# Nanobody Mutations at the Surface of V-type ATP Synthase Subunit F

The target is V-type ATP synthase subunit F from an Acholeplasmataceae bacterium: MQIEIACIGEREDIILFQGIGITTFVLKDRVDVNQKIDELATSGTKIILVSDIFNEAIAETLERYETKPYPIILSLPLSGVQSEKGLEKIRKDVERAIGINIF

The binder is a nanobody, its residues numbered straight along the chain: QVKLQQSGGGLVQPGGSLRLSCAASESIISKSVAGWYRQAPGNQRELVATIAILGKLNYADSVKGRFTISRDNAKNTVYLQMNNLEPGDTAVYYCNLDGRLLARSGRDYWGQGTQVTVSS

Every structure and every verdict on binding below is computed, not measured at the bench.

## CDR2 and the tip of CDR3

Hypothetically, would mutating Leu54 to Phe in CDR2 and Ala103 to Leu in CDR3 make this binder worse at binding the target, or better? Worse, and by a wide margin, according to the prediction. The working design keeps Leu54 and Ala103. Leu54 packs against the target's Ile47 and Ile98, while Ala103 lies along Leu62 and the strand residues Ile73 to Ser75. With both mutations the model no longer places the binder reliably, so there are no new contacts to read. Both new side chains are larger, and crowding may be the trouble, but the round cannot say which one matters.

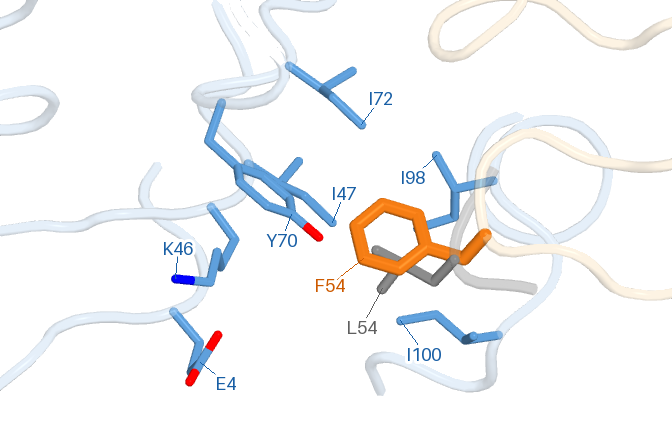
Close-up of Leu54 to Phe, with the old side chain in gray, the new one in orange and target residues including Ile47, Ile72 and Ile98 in blue. Here and below, any dashes link polar atoms that lie close in one sampled model; the text follows the consensus of the predictions, so the two can differ.

Would a variant with Ile53 to Leu, in CDR2, bind the target more weakly than the working design, or more strongly? More strongly, the prediction suggests, so Leu53 is carried forward. Ile53 packs only on the target's Ala97. Leu53 keeps that contact and the backbone hydrogen bond with Ala97, and adds Ile47, Leu74 and Ile98. The broader greasy contact probably outweighs a loss elsewhere, where the binder's Arg104 gives up its salt bridge with Glu63.

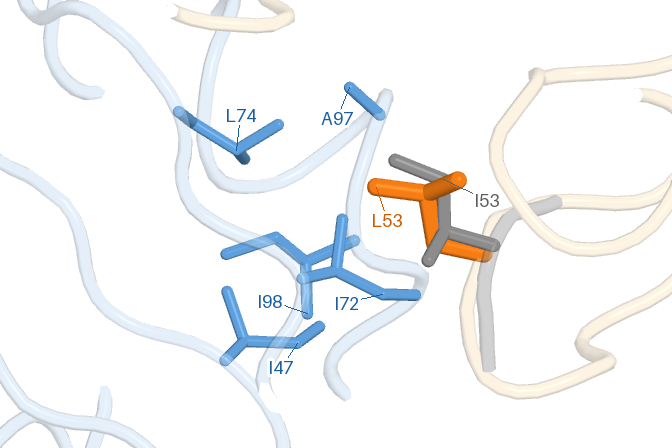
Close-up of Ile53 to Leu, with target residues Ile47, Ile72, Leu74, Ala97 and Ile98.

Compared with the working design, does combining Leu53 to Val with Arg104 to Pro, in CDR3, improve binding to the target? No, predicted binding declines, and neither mutation is kept. Val53 holds on to Ala97 and touches Ile72, but misses Ile47, Leu74 and Ile98. Pro104 still touches Glu66 but cannot form the salt bridge that Arg104 makes there. Lost reach at 53 and lost charge at 104 are both plausible causes, and this pairing does not separate them.

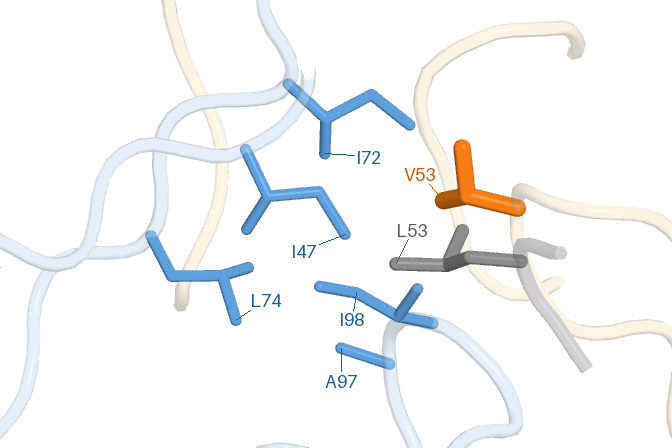
Close-up of Leu53 to Val, with target residues Ile47, Ile72, Leu74, Ala97 and Ile98.

## CDR3 and CDR1 on either side of the site

Does changing Asp98 to Trp, in CDR3, make this binder stickier to the target? No, it is predicted to be far less sticky, and Asp98 stays. Asp98 has no steady contact with the target, whereas Trp98 packs on Arg96 and Ala97. The whole binder shifts, though. Leu54 loses both its packing and its backbone hydrogen bond with Ile98, and Leu101 comes away from Leu74. The new contacts probably don't repay those losses.

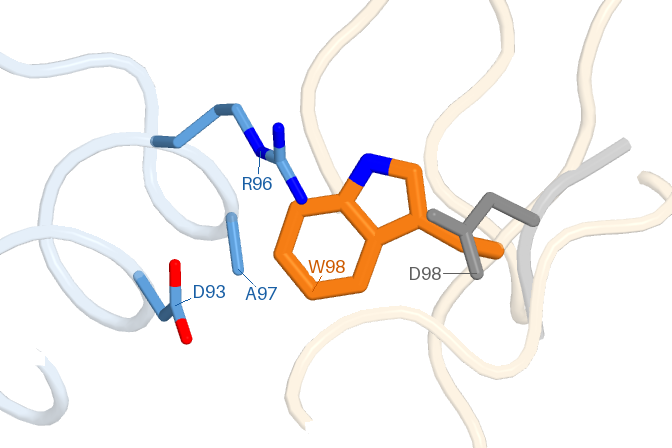
Close-up of Asp98 to Trp, with target residues Asp93, Arg96 and Ala97.

What is the net effect on binding when Lys31, in CDR1, becomes Leu? A large net loss, by prediction, so Lys31 stays. The lysine side chain hydrogen-bonds to the backbone of the target's Glu66 and Lys68, and packs on Pro69 and Ile72. Leu31 touches only Leu74. A leucine side chain cannot form hydrogen bonds, which likely accounts for part of the loss.

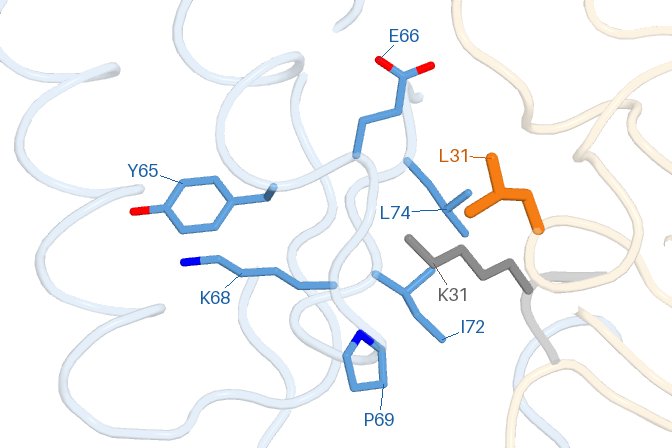
Close-up of Lys31 to Leu, with target residues including Glu66, Lys68, Pro69, Ile72 and Leu74.

## CDR2 side chains, alone and with CDR3

Hypothetically, would mutating two CDR2 neighbors together, Leu53 to Phe and Leu54 to Arg, make the binder better at binding the target, or worse? Much worse, the model expects, and both leucines remain. In the working design Leu53 covers Ile47, Leu74, Ala97 and Ile98, while Leu54 packs on Ile5, Ile47 and Ile98. The double variant has no dependable predicted placement. A charged arginine is a doubtful fit among those isoleucines, though Phe53 could be at fault too.

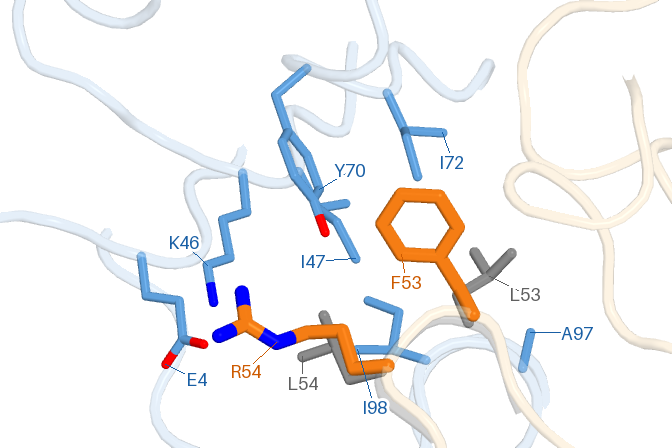
Close-up of Leu54 to Arg and Leu53 to Phe, laid onto the earlier design's pose, with target residues including Ile47, Ile72, Ala97 and Ile98.

Would a variant with Leu53 to Ile and Leu101 to Gly, the second in CDR3, bind more strongly than the working design, or more weakly? Far more weakly, by prediction, and neither mutation is kept. Leu101 packs on Leu74 and shares a backbone hydrogen bond with Ser75. Glycine has no side chain to pack there, a likely handicap. Ile53 returns the starting residue, which already ranked below leucine. The variant's position on the target is too uncertain to show how the loss divides.

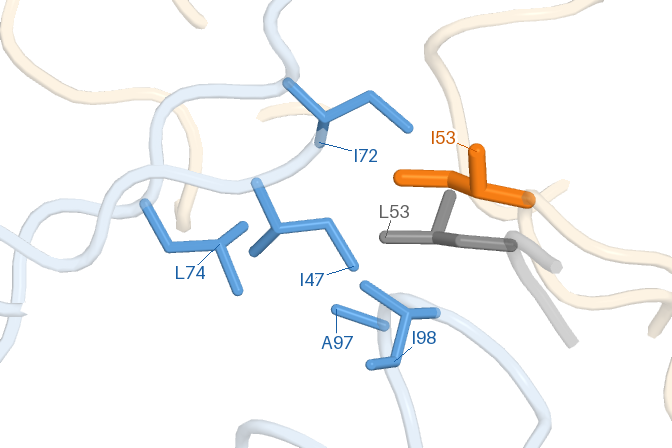
Close-up of Leu53 to Ile, with target residues Ile47, Ile72, Leu74, Ala97 and Ile98.

Compared with the working design, is predicted binding improved by Leu54 to Met together with Leu102 to Phe, in CDR3? No, it declines sharply, and both leucines stay. Leu54 packs on Ile5, Ile47 and Ile98, while Leu102 only grazes the strand from Ile72 to Ser75. The model cannot settle on a placement for the variant, so the contacts don't explain the result, and blame cannot be assigned to either mutation.

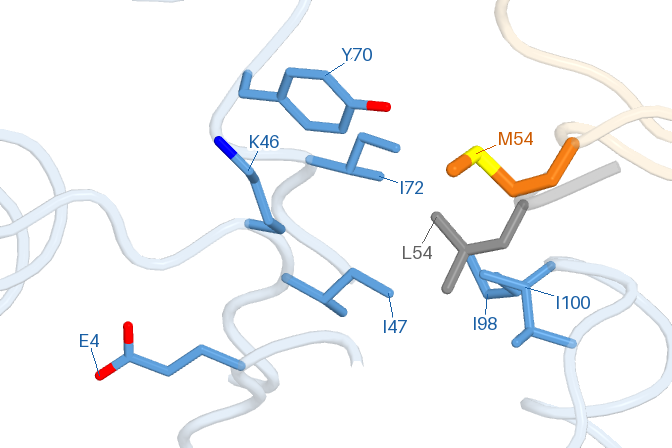
Close-up of Leu54 to Met, with target residues including Ile47, Ile72, Ile98 and Ile100.

## CDR1, then the middle of CDR3, then CDR2

Does Lys31 to Glu, in CDR1, make this binder stickier to the target? No, it is predicted to be much less sticky, and Lys31 is retained. Glu31 has only a glancing contact with Leu74, and the lysine's hydrogen bonds to the backbone of Glu66 and Lys68 are gone. Arg104 also loses its salt bridge with Glu66. Like the leucine tried earlier, glutamate lacks the positive charge that probably suits this spot beside Glu66.

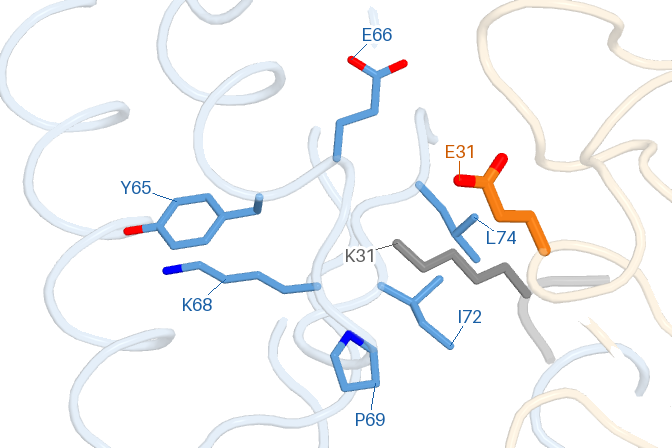
Close-up of Lys31 to Glu, with target residues including Glu66, Lys68, Pro69, Ile72 and Leu74.

What is the net effect on binding when Leu101, in CDR3, becomes Phe? A net loss, the prediction says, so Leu101 stays. On paper the contacts look richer: Phe101 keeps Leu74 and the backbone hydrogen bond with Ser75, adds Asp93 and Ala97, and Arg104 gains a salt bridge with Glu63. Against that, Ala103 leaves Leu74 and the binder's Arg100 comes close to the target's Arg96, where like charges may repel. The contact count alone would mislead here.

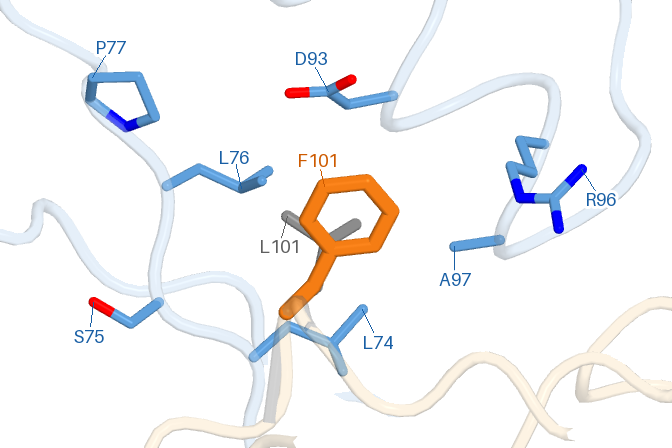
Close-up of Leu101 to Phe, with target residues including Leu74, Ser75, Asp93, Arg96 and Ala97.

Hypothetically, would Leu53 to Arg, in CDR2, make this binder worse at binding the target, or better? Far worse, by prediction, and Leu53 stays. Leucine sits here among Ile47, Leu74, Ala97 and Ile98. With arginine, the model gives no placement worth trusting. This mutation stands alone, so the loss belongs to it, probably because a charged side chain suits such nonpolar neighbors poorly.

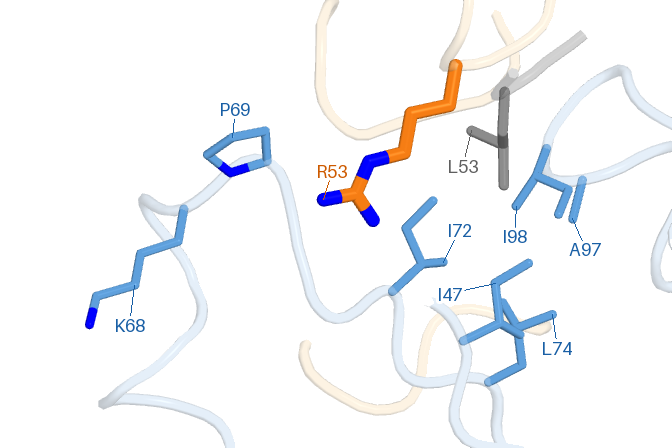
Close-up of Leu53 to Arg, with target residues including Ile47, Ile72, Leu74, Ala97 and Ile98.

## The end of CDR2 and the length of CDR3

Would a variant with Lys56 to Arg, in CDR2, and Asp98 to Trp, in CDR3, bind more weakly than the working design, or more strongly? More strongly, the model predicts, and both mutations are carried forward. Arg56 packs on Gly99 and its side chain hydrogen-bonds to that residue's backbone. Trp98 now covers Leu74, Leu76, Asp93, Arg96 and Ala97, a wider patch than when tried alone. The binder shifts again, and Leu54 again loses Ile98. The large aromatic surface probably helps in this placement, but the contacts don't show why the pair succeeds where Trp98 alone fell short.

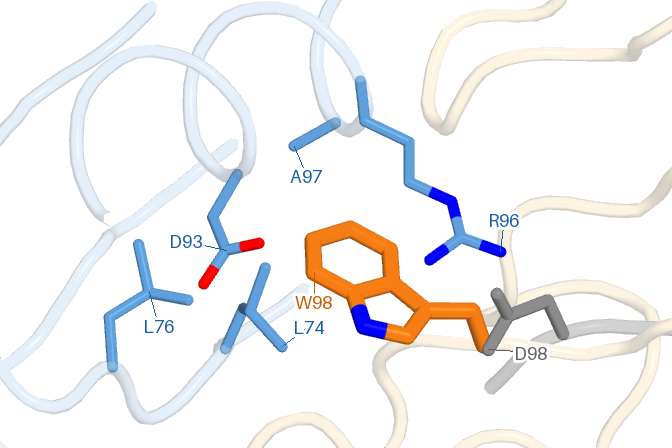
Close-up of Asp98 to Trp, with target residues Leu74, Leu76, Asp93, Arg96 and Ala97.

Compared with the working design, does Gly106 to Pro, late in CDR3, improve binding to the target? Yes, predicted binding improves, and Pro106 is kept. Gly106 hardly meets Ser75, while Pro106 packs on Leu76. Arg100 also gains a side-chain hydrogen bond to the backbone of Ile73. Trp98 gives up Leu76 and Ser105 gives up Ser75, so the contacts are partly exchanged. The added nonpolar surface against Leu76 is a likely benefit.

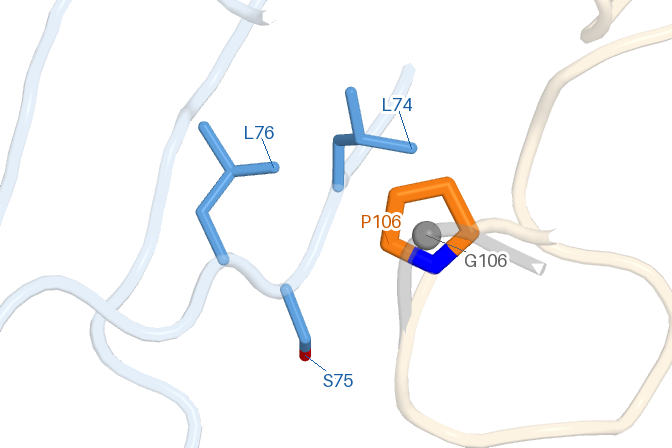
Close-up of Gly106 to Pro, with target residues Leu74, Ser75 and Leu76.

## CDR2 and CDR3 in the shifted placement

Does Leu53 to Phe, now without a partner, make this binder stickier to the target? No, it is predicted to be less sticky, so Leu53 remains. Phe53 packs on the same four residues as leucine, Ile47, Ile72, Leu74 and Ala97, and keeps the backbone hydrogen bond with Ala97. The changes are in its neighbors: Val33 leaves Ala97, and Asn58 leaves Ile102 and Phe103. The bulkier ring may disturb the fit around it.

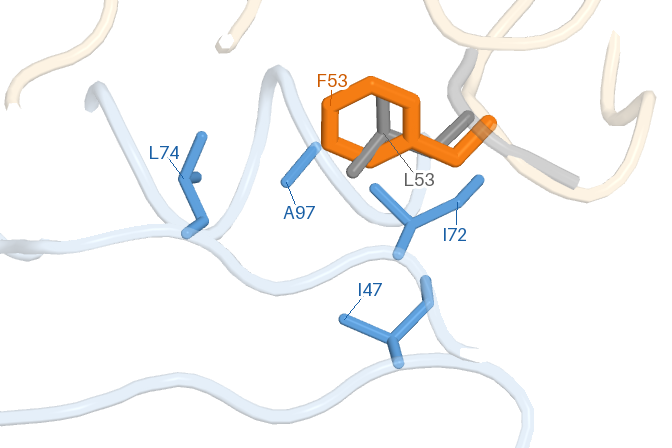
Close-up of Leu53 to Phe, with target residues Ile47, Ile72, Leu74 and Ala97.

What is the net effect on binding when Leu54 becomes Trp, in CDR2, and Ser105 becomes Arg, in CDR3? A large net loss, by prediction, and neither is kept. Yet Trp54 holds Glu4, Lys46 and Ile47 and adds Ile5, while Arg105 gains a salt bridge with Asp52 and packs on Pro77. The listed contacts don't explain the decline, and the two mutations cannot be told apart.

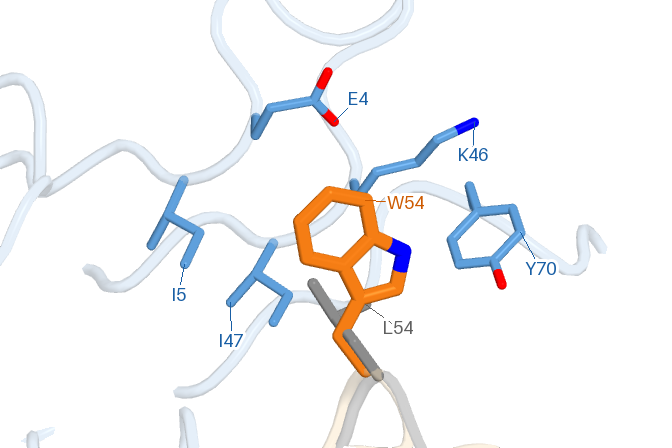
Close-up of Leu54 to Trp, with target residues Glu4, Ile5, Lys46, Ile47 and Tyr70.

Hypothetically, would Arg56 to Ser, in CDR2, make this binder better at binding the target, or worse? Neither, as far as the prediction can tell: the two rank about the same, and the working design keeps Arg56. Arginine packs on Gly99 and hydrogen-bonds to its backbone, while Ser56 merely skims Ile98 and Gly99. The arginine's contacts, then, probably contribute little in this setting.

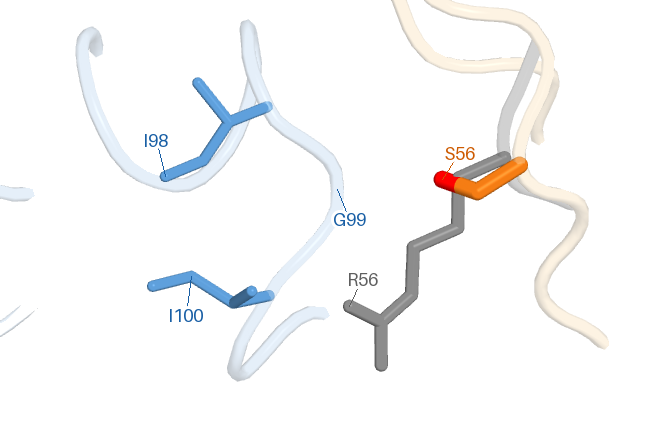
Close-up of Arg56 to Ser, with target residues Ile98, Gly99 and Ile100.

Would a variant with Leu53 to Ile and Trp98 to Asp bind more strongly than the working design, or more weakly? Much more weakly, the model expects, and both residues stay. Ile53 keeps only Ala97, and Asp98 has no steady contact where Trp98 covers Leu74, Asp93, Arg96 and Ala97. The binder shifts, and Leu54 regains Ile98 while Lys31 loses a hydrogen bond to the backbone of Tyr65. Lost nonpolar surface is the likely theme, with the shares unresolved.

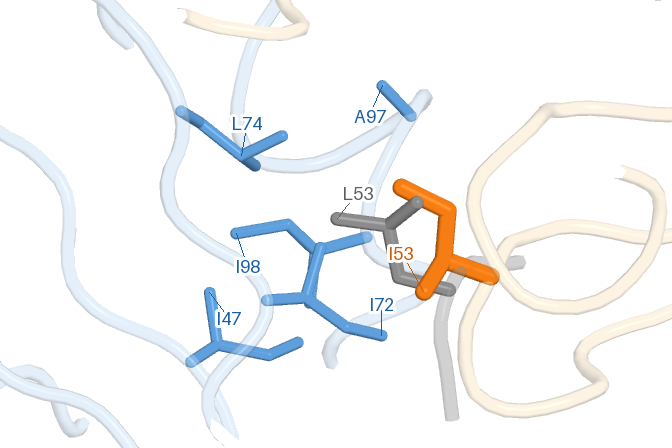
Close-up of Leu53 to Ile, with target residues Ile47, Ile72, Leu74, Ala97 and Ile98.

Compared with the working design, does Asp108 to Tyr, at the far end of CDR3, improve binding to the target? No, predicted binding declines steeply, and Asp108 stays. The aspartate forms a salt bridge with the target's Arg96. Tyrosine lacks the negative charge to replace it, a probable cause, although the variant's placement is too uncertain to inspect.

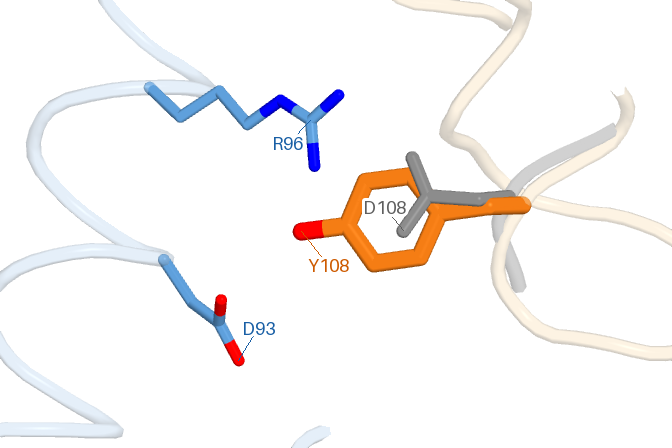
Close-up of Asp108 to Tyr, laid onto the earlier design's pose, with target residues Asp93 and Arg96.

Does Leu53 to Val, this time by itself, make the binder stickier to the target? No, it is predicted to be far less sticky, and Leu53 stays. Leucine packs on Ile47, Ile72, Leu74 and Ala97; valine leaves no reliable placement to compare. Its shorter side chain probably cannot fill the same space.

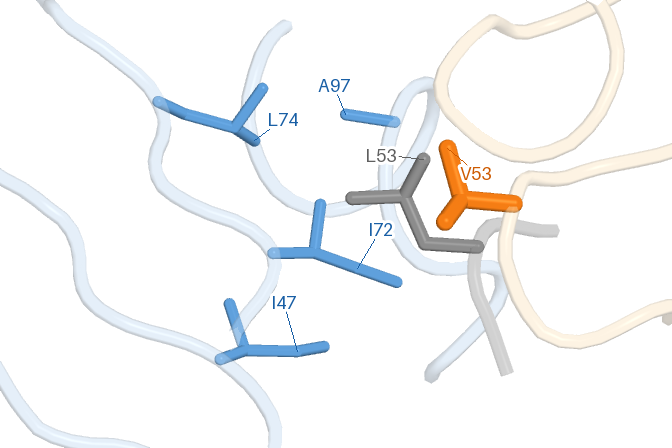
Close-up of Leu53 to Val, with target residues Ile47, Ile72, Leu74 and Ala97.

## The whole interface

The best design overall carries Ile53 to Leu, Lys56 to Arg, Asp98 to Trp and Gly106 to Pro, and is predicted to bind far better than the starting nanobody: QVKLQQSGGGLVQPGGSLRLSCAASESIISKSVAGWYRQAPGNQRELVATIALLGRLNYADSVKGRFTISRDNAKNTVYLQMNNLEPGDTAVYYCNLWGRLLARSPRDYWGQGTQVTVSS

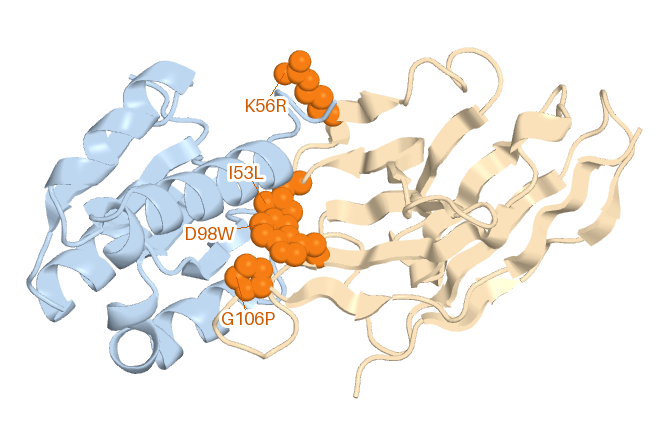
The whole final complex, with the target in pale blue, the binder in pale orange and the side chains that differ from the start as orange spheres.

## What this target wants from a binder

The predictions favor a nonpolar side chain of just the right size at position 53, facing Ile47, Ile72, Leu74 and Ala97. Leucine ranks above isoleucine in the starting setting, and above valine, phenylalanine and arginine when each is tried alone. Keeping the same contacts, as phenylalanine does, is not enough.

Position 31 favors lysine, which reaches the backbone around Glu66 and Lys68; a nonpolar or negative replacement is predicted to cost a great deal. Position 108 favors aspartate, paired with Arg96, and tyrosine is predicted to be a poor substitute.

In CDR3, tryptophan at 98 offers broad aromatic cover over Leu74, Asp93, Arg96 and Ala97, but its value depends on its surroundings: it is predicted to hurt alone and to help alongside Arg56. Arginine at 56 is itself no firm requirement, since serine is predicted to do about as well in the final setting. Proline at 106 is favored over glycine, and leucine at 101 over phenylalanine.

Leu54 is best left alone for now. Phenylalanine, arginine, methionine and tryptophan all accompany predicted losses there, but always with a second mutation, so the case is suggestive only. The same doubt covers changes at 102, 103, 104 and 105.

What the predictions advise avoiding, then, is charge in the nonpolar pocket around position 53, loss of the charged partners at 31 and 108, and the assumption that a longer list of contacts means a better predicted binder.